Design review of a minibinder against a Bacteroides DUF4738 protein

This site on a DUF4738 domain-containing protein from Bacteroides sp. poses a problem of mixed chemistry. Aromatic and aliphatic side chains lie beside exposed backbone groups and an acidic loop, so a binder must cover nonpolar surface without stranding polar atoms. Structures and outcomes here are computed: a prediction of the interface, not an assay, decides each comparison.

Target sequence: MRKISVVLVGLVLLSSSCKKKEEAPQYSGEIQLSSEILQSDEPHFYGFSFETGKISLYTLSDALADLTAIHLIFGENFSVDLYGSDEMEAFHKNGLFSTAAEAETFFTNYKEVLAQEFIFSATDIKENEIWTVQTGKKHFAKIWIKKITWQTASHSDFAIISIQYEYQPDGSRNFD

Starting binder, 64 residues: MISKDNLAAILFILKRFLRKLEKKYDEKTKSGDGSSFEAVIIAIVIEILEYLIEILEEMLKESQ

Predicted complex (target, then binder):
Amino acid sequence: MRKISVVLVGLVLLSSSCKKKEEAPQYSGEIQLSSEILQSDEPHFYGFSFETGKISLYTLSDALADLTAIHLIFGENFSVDLYGSDEMEAFHKNGLFSTAAEAETFFTNYKEVLAQEFIFSATDIKENEIWTVQTGKKHFAKIWIKKITWQTASHSDFAIISIQYEYQPDGSRNFD
Amino acid sequence: MISKDNLAAILFILKRFLRKLEKKYDEKTKSGDGSSFEAVIIAIVIEILEYLIEILEEMLKESQ
């Protein structure tokens, strides 16, 4: 009798822990994606996953991030690109808008992915661009490039990119 | 001459492009489709990229 009761209590506690784990994958929001390259034994890159809503570190051999920011600096020419998951034609440019208010209006009203053609990268991104992103699972997100801030560290310059996004985890071409 | 950051960025880009070309080559050879010239051109570009990646990886290793 007491041994059975201890087992039942243990199962209830484990179930409560699992429910706490299920809270809060966020499929929309704003992120700060860094192009900083962490140079140790090998280069590491920050990458974002729409499925987890998290930024993690990846190596050159990793292929799993849905968004990776890559900067290139040649003299006074500073640029940053976005790359998708490995092998993906991941990007469709919806537009470049003159103001944040115009970009926000488009982003909010953009409800259906009609794009059929995607390209390998979002090259030399600018503030107030809006892109449709396709993941390795062929799921869709919309992103708004809200701000690009260049930072200087002791040994490198890099970009911090503020991105507003909405992701469809079920593979729908419809947002909201 | 080339910064470590630019080397790492270029390697990131080239490795992703190489994987894309390798997939395209595999699809063409498995399907039996496409001209032999198209498959040969893709294979040559793959070999050039592999050689360039090896050089850049050595440069990055030496900069560590």
């Amino acid at each position: 009798m007491r041994k059975i009761s201890v087992v039942l209590v243990g199962l209830v506690l484990l179930s409560s822990s699992c429910k706490k784990k299920e809270e809060a994958p966020q499929y929309s929001g704003e992120i700060q994606l860094s192009s900083e390259i962490l140079q140790s034994d090998e280069p590491h890159f920050y990458g974002f996953s729409f499925e987890t809503g998290k930024i993690s570190l990846y190596t050159l051999s990793d292929a799993l991030a849905d968004l990776t920011a890559i900067h290139l600096i040649f003299g006074e020419n500073f640029s940053v690109d976005l790359y998708g998951s490995d092998e993906m034609e991941a990007f469709h440019k919806n537009g470049l808008f003159s103001t944040a208010a115009e970009a926000e209006t488009f982003f909010t009203n953009y409800k259906e992915v009609l794009a059929q053609e995607f390209i390998f990268s979002a090259t030399d991104i600018k503030e107030n661009e809006i892109w449709t992103v396709q993941t390795g699972k062929k799921h869709f997100a919309k992103i708004w490039i809200k701000k690009i801030t260049w930072q200087t560290a002791s040994h490198s310059d890099f970009a911090i990119i503020s991105i507003q996004y909405e992701y469809q985890p079920d593979g729908s071409r419809n947002f909201d | 001459m080339i910064s470590k950051d630019n080397l790492a960025a270029i390697l990131f880009i080239l490795k992703r492009f190489l994987r894309k070309l390798e997939k395209k080559y595999d699809e063409k050879t498995k399907s039996g489709d496409g001209s032999s010239f198209e498959a040969v051109i893709i294979a040559i570009v793959i070999e050039i990229l592999e050689y360039l990646i090896e050089i850049l990886e050595e440069m990055l290793k030496e900069s560590q």

The binder meets the target mainly through its first helix. Each mutant is built on and compared with the reference, the best design so far. Target residues are labelled as such; all others are the binder's.

Mutant 1. K4N+N6V+F12R alters the first helix. K4 touches target Q39, N6 hydrogen-bonds to the backbone of target I73, and F12 sits among target F45, L60, T68, I70 and Y83. Grafting these changes onto the reference greatly loosens its predicted grip. No reliable pose emerges. A charge in a largely nonpolar pocket is a plausible cause, though the other changes may contribute.

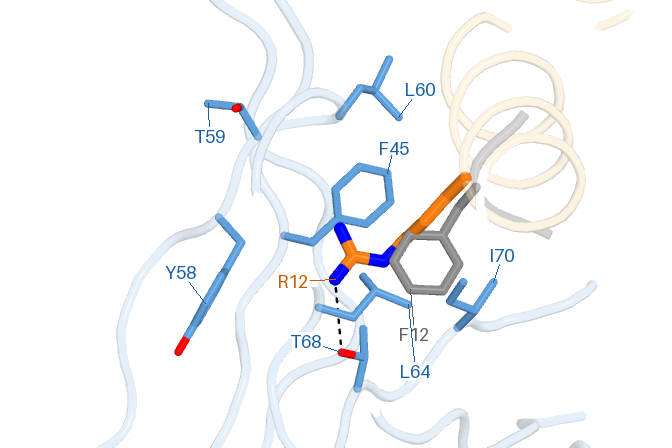
F12R, with the old side chain gray, the new one orange and target residues, including F45, L60 and I70, blue. Only one of the repeated predictions is pictured each time, with dashes for its possible hydrogen bonds; the discussion ignores those that don't recur across predictions.

Mutant 2. A9L+K23R enlarges A9, which rests against target L72, and replaces K23, which grazes target E87. Predicted affinity stands below that of the reference. L9 reaches target I37 and I70 instead, D5 loses target H71, and R23 stays peripheral. Leucine may be too bulky to let the helix lie close to the target strand.

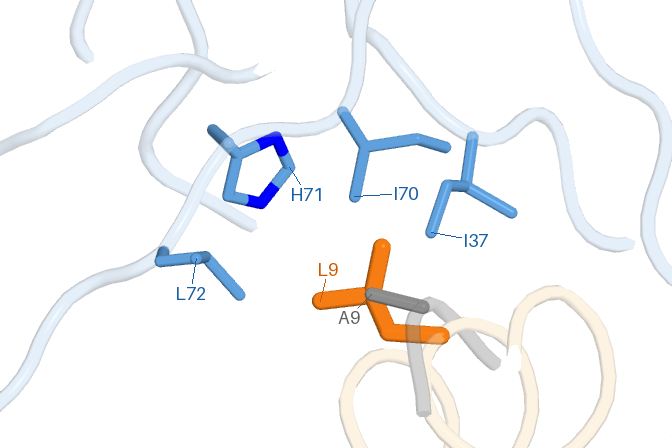
A9L beside target I37, I70, H71 and L72.

Mutant 3. A9S+R19K adds a hydroxyl beside target L72 and replaces R19, which pairs with target D86 and hydrogen-bonds to the backbone of target L60. The prediction places this mutant above the reference, and both changes are carried forward. S9 gains a hydrogen bond to the backbone of target H71, while K19 keeps the salt bridge but drops the backbone bond. Serine plausibly satisfies the strand without crowding it, although neither change is tested alone.

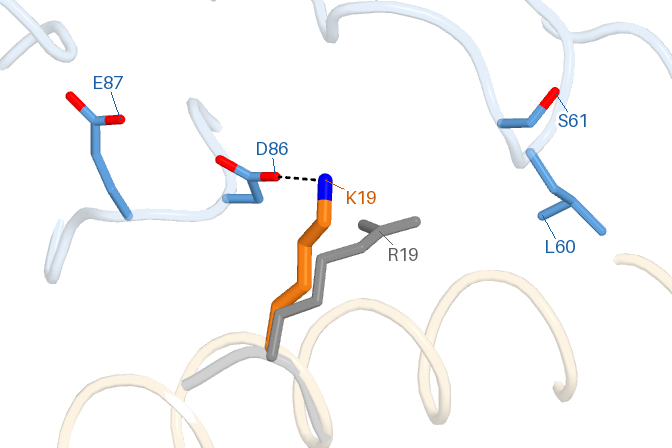
R19K near target L60, S61, D86 and E87.

Mutant 4. S9N+F12L replaces the serine bonded to target H71 and the ring in the pocket around target F45. Compared with the reference, the pair produces much looser modelled binding. N9 keeps the backbone bond, but L12 no longer reaches target T68 or Y83. An underfilled pocket, crowding at position 9, or both could be responsible.

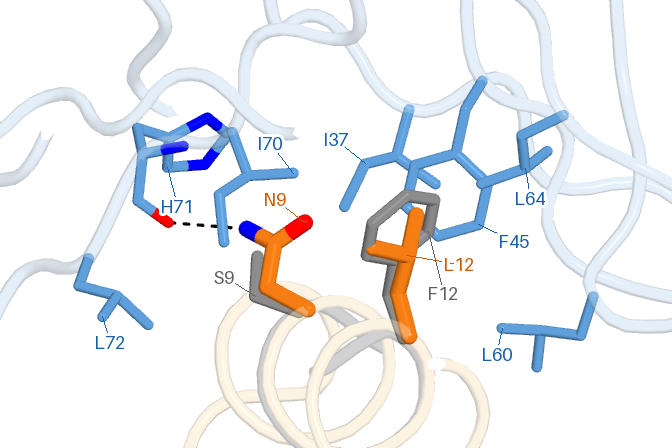
S9N+F12L among target F45, L60, I70 and H71.

Mutant 5. N6Q+S9R+K23Y lengthens the residues bonded to the backbone of target I73 and H71, and replaces the lysine near target E87. The mutant shows reduced predicted binding. Q6 has no lasting contact, and R9 keeps its backbone bond while D5 loses target H71. Y23 hydrogen-bonds to target E87, apparently too little to offset the disturbance along the strand.

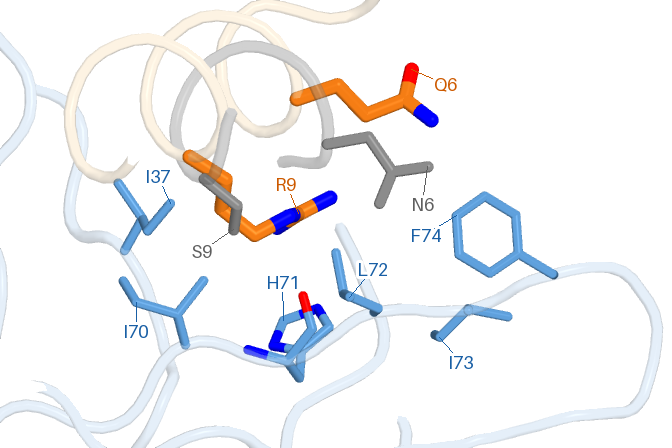
N6Q+S9R along target I70, H71, L72, I73 and F74.

Mutant 6. D5F+F12Y+I13A replaces D5, bonded to target H71, the pocket residue F12, and I13, which lies on target I70 and Y83. Grafting them onto the reference leaves its predicted grip about the same. Y12 retains the pocket contacts and adds hydrogen bonds to target Y58 and T68. F5 moves to target H155 and S156, and A13 makes little contact. The pocket seems to accept tyrosine, though gains and losses may cancel.

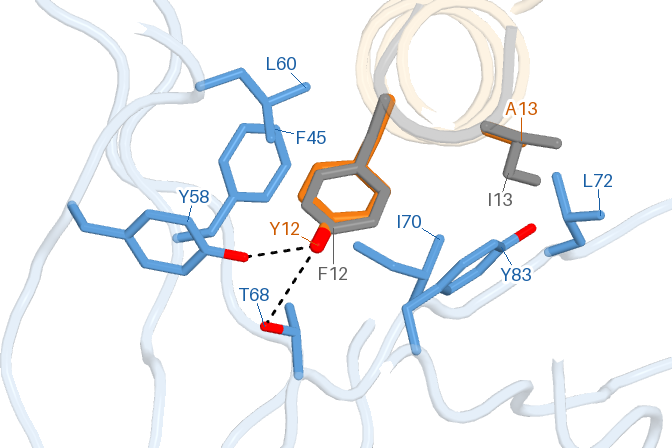
F12Y+I13A with target F45, Y58, T68, I70 and Y83.

Mutant 7. A8Y+R16K+F17M alters A8, against target I37 and P43; R16, bonded to the backbone of target G84; and F17, which brushes target F120. Computed affinity stands roughly level with that of the reference. Y8 adds target Q39, K16 keeps the backbone bond and pairs with target D86, and M17 settles against target F120. Losses elsewhere, including the backbone hydrogen bond between K4 and target Q39, may offset these additions.

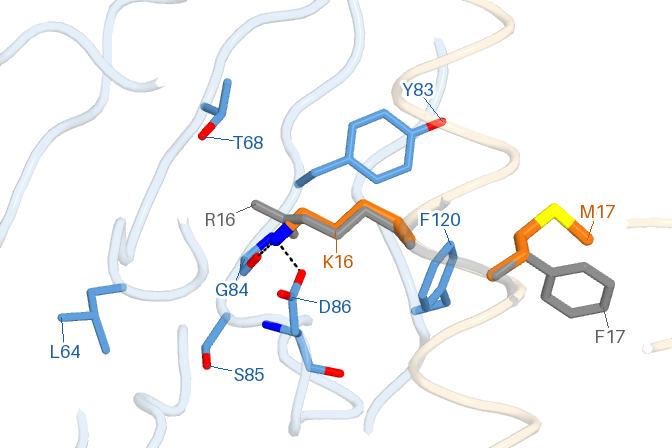
R16K+F17M beside target G84, D86 and F120.

Mutant 8. R16K+F17M makes the same changes near target G84 and F120 while keeping A8. The prediction places it about level with the reference. The salt bridge to target D86 and the methionine contact with target F120 recur without evident benefit. Comparison with mutant 7 suggests that tyrosine at position 8 is tolerated but adds little.

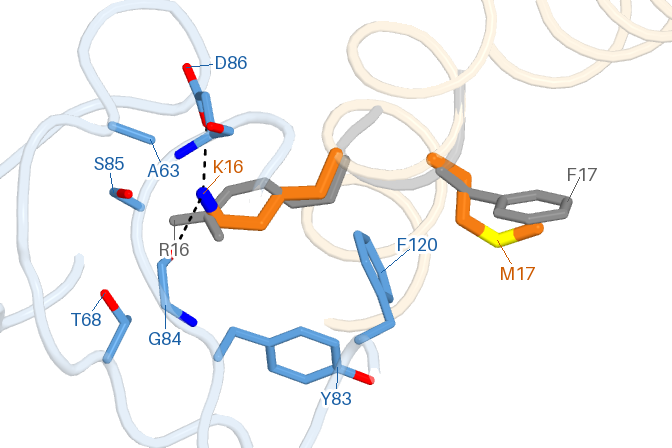
R16K+F17M with target Y83, G84, S85, D86 and F120.

Mutant 9. A8G+I13V+K15R trims A8, on target I37 and P43, and I13, on target I70 and Y83, and replaces K15, on target L60. Together they produce much looser predicted binding than the reference. G8 scarcely reaches the target, V13 loses target I70, and R15 keeps its partner. Lost packing and glycine's low helix propensity may both matter, since K4 and D5 also lose hydrogen bonds.

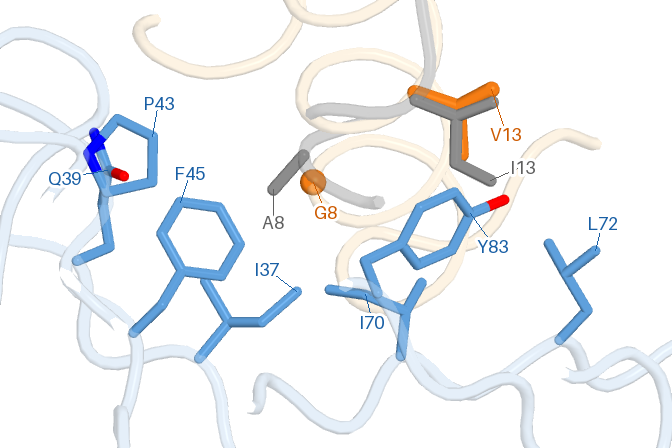
A8G+I13V facing target I37, P43, I70 and Y83.

Mutant 10. F17M+I55E replaces F17, at the edge of target F120, and I55, a second-helix residue with no stable target contact. The mutant shows essentially unchanged modelled binding. M17 again lies against target F120, and E55 stays clear of the interface. The methionine contact appears to be worth little here.

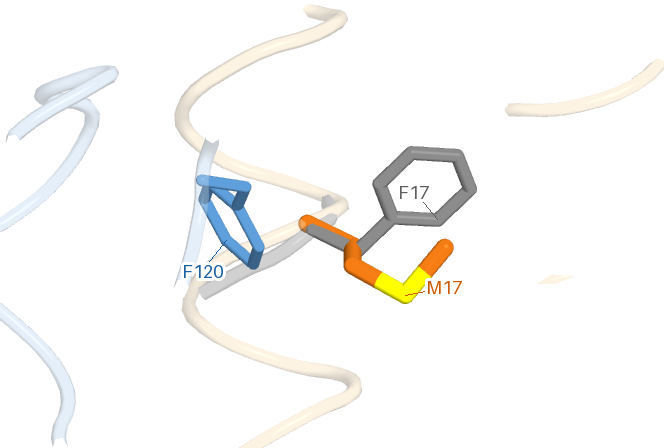
F17M next to target F120.

Mutant 11. N6K+L11Y+F12I alters N6, bonded to the backbone of target I73; L11, on target L60; and the pocket ring. Grafting them onto the reference sharply loosens its computed grip. K6 loses the hydrogen bond, Y11 adds target P43, and I12 trades target T68 and Y83 for target I37 and P43. Like leucine, isoleucine seems unable to span the pocket, though the lost bond may share the blame.

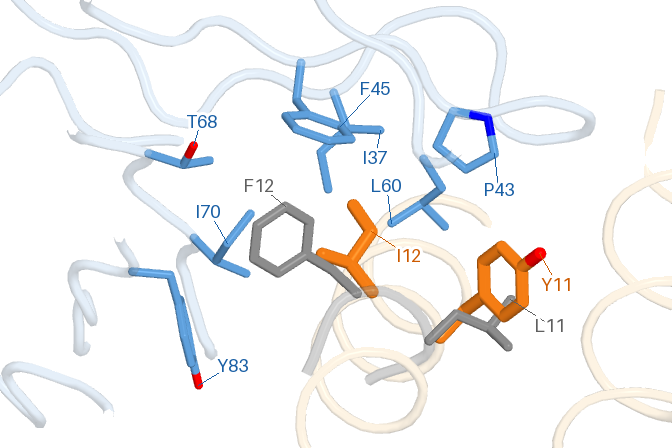
L11Y+F12I among target P43, F45, L60, T68 and Y83.

Mutant 12. S9V+R16K replaces the residues bonded to the backbone of target H71 and G84. Expected affinity falls below that of the reference. V9 touches target I70 but has no hydroxyl to offer, and N6 loses its strand bond too. K16 pairs with target D86. Because R16K is tolerated in mutants 7 and 8, valine is the likelier cause.

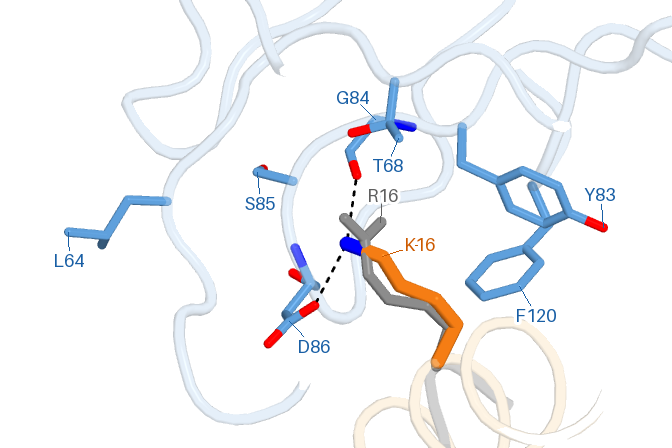
R16K near target Y83, G84, D86 and F120.

Mutant 13. K19R+Q64M restores arginine opposite target D86 and replaces the terminal Q64, which skims target Q39 and S40. The prediction places it roughly level with the reference. R19 keeps the salt bridge, and M64 meets target D41 and E42. Either cation seems adequate at position 19, which points indirectly to serine as the useful change in mutant 3.

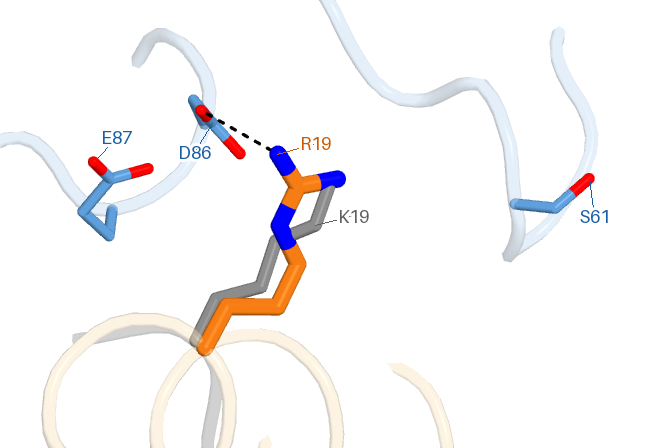
K19R beside target S61, D86 and E87.

Mutant 14. R16K+F17M+K20L combines the pair from mutant 8 with a change at K20, which forms a salt bridge with target E89 and touches target F120. The set produces tighter predicted binding than the reference, and all three changes are carried forward. L20 lies against target E87, E89 and F120, while K24 takes over the salt bridge. Only K20L distinguishes this from mutant 8, so it earns the credit in this background. Leucine probably adds nonpolar cover without sacrificing the charge pairing.

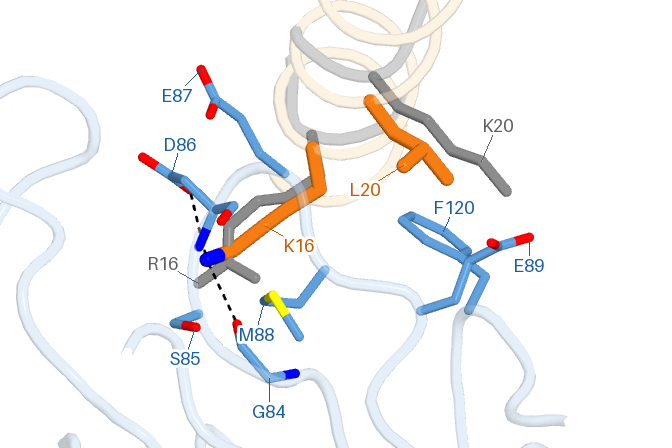
R16K+K20L against target D86, E87, E89 and F120.

Mutant 15. S9T+F12I adds a methyl to the serine bonded to target H71 and replaces the pocket ring. The mutant shows greatly reduced predicted binding relative to the new reference. T9 touches target I70 but loses the backbone bond despite its hydroxyl, and I12 again misses target T68 and Y83. Branching near the backbone may suit neither position.

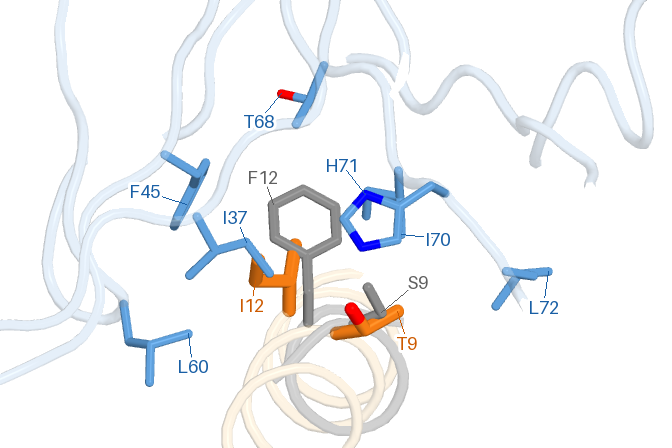
S9T+F12I with target F45, T68, I70 and H71.

Mutant 16. K4R+E22K+I55E replaces K4, against target Q39, and two residues without persistent target contacts. Grafting them onto the reference leaves its modelled grip essentially unchanged. R4 preserves the packing and backbone hydrogen bond, while K22 and E55 find no partner. Charge at those two positions probably matters little to the interface.

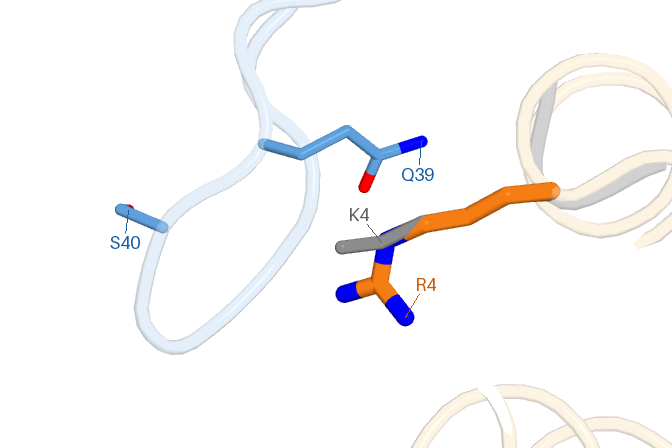
K4R beside target Q39 and S40.

Mutant 17. S9W+F12Q puts a large ring where serine meets target H71 and L72, and an amide where phenylalanine fills the pocket. Predicted affinity stands far below that of the reference. The pose is too uncertain to assign contacts. Crowding at the strand and lost nonpolar packing are both reasonable guesses.

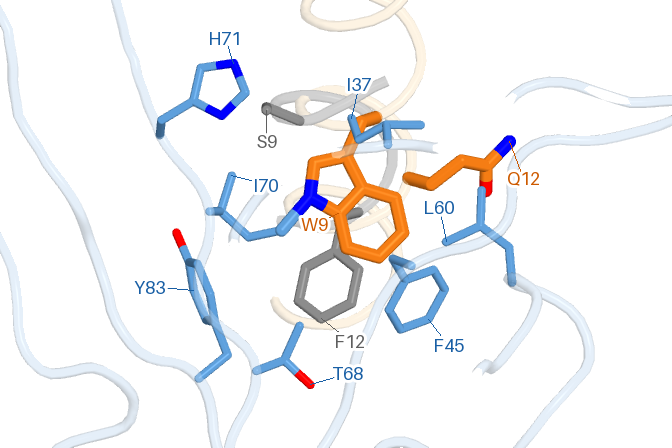
S9W+F12Q with target F45, I70, H71 and Y83.

Mutant 18. F12G+K19E removes the pocket side chain and reverses the charge paired with target D86. The prediction places this mutant far below the reference. G12 only grazes target L60 and I70, and E19 sets a negative charge beside target D86. An empty pocket and repulsion probably both contribute.

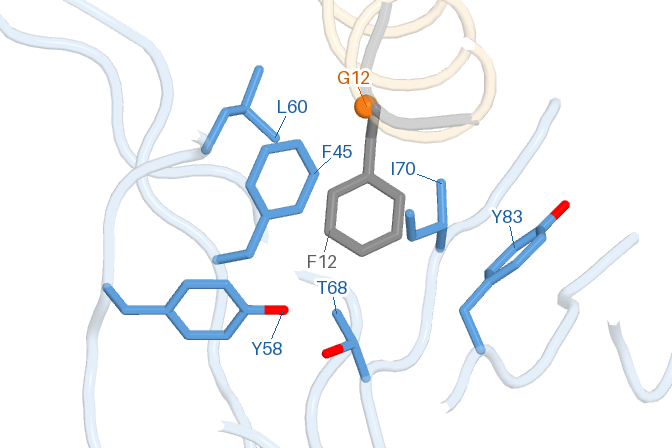
F12G amid target F45, Y58, L60, T68, I70 and Y83.

Mutant 19. N6F+S9Y+L20K puts rings in place of the residues bonded to target I73 and H71, and restores lysine where leucine covers target F120. These changes produce much looser computed binding than the reference. F6 touches target F74 and Y9 meets target I70, L72 and Y83, but both backbone bonds vanish. K20 regains the salt bridge to target E89 without leucine's packing. Aromatic contact seems a poor substitute for the strand bonds, though undoing K20L probably costs something too.

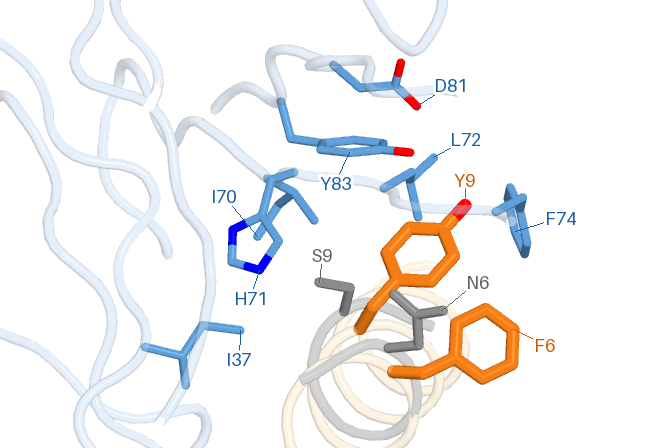
N6F+S9Y along target I70, L72, F74 and Y83.

The best design is mutant 14, which carries A9S+R16K+F17M+R19K+K20L relative to the start. It is predicted to bind far better than the starting binder, and its interface is modelled with confidence.

Final sequence: MISKDNLASILFILKKMLKLLEKKYDEKTKSGDGSSFEAVIIAIVIEILEYLIEILEEMLKESQ

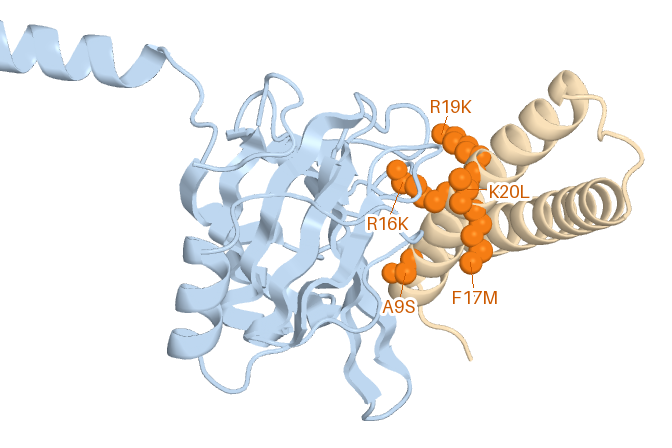
The final complex, with the target pale blue, the binder pale orange and side chains that differ from the start as orange spheres.

The predictions favor a helix anchored by an aromatic ring at position 12, spanning target F45, L60, T68, I70 and Y83. Phenylalanine serves, and tyrosine appears acceptable. Every mutant with a nonaromatic residue there fares far worse, although each carries other changes too. Around this anchor, the favored design keeps nonpolar contacts from A8, L11 and I13.

Along the target strand, the predictions favor compact polar side chains: serine at position 9 for the backbone of target H71, and asparagine at position 6 for that of target I73. Size appears to matter as well as bonding, since every mutant with a residue larger than serine at position 9 loses ground, even when the bond survives.

At the acidic loop, they favor lysine or arginine at positions 16 and 19 near target D86, and leucine at position 20 against target F120, with K24 available for target E89. That leucine is tested only alongside K16 and M17. The changes tried at positions 4 (to arginine), 22, 55 and 64 make little predicted difference. The choices to avoid are a nonaromatic residue at 12, bulk or branching at 6 and 9 and, on thinner evidence, glycine at 8 or an acid at 19.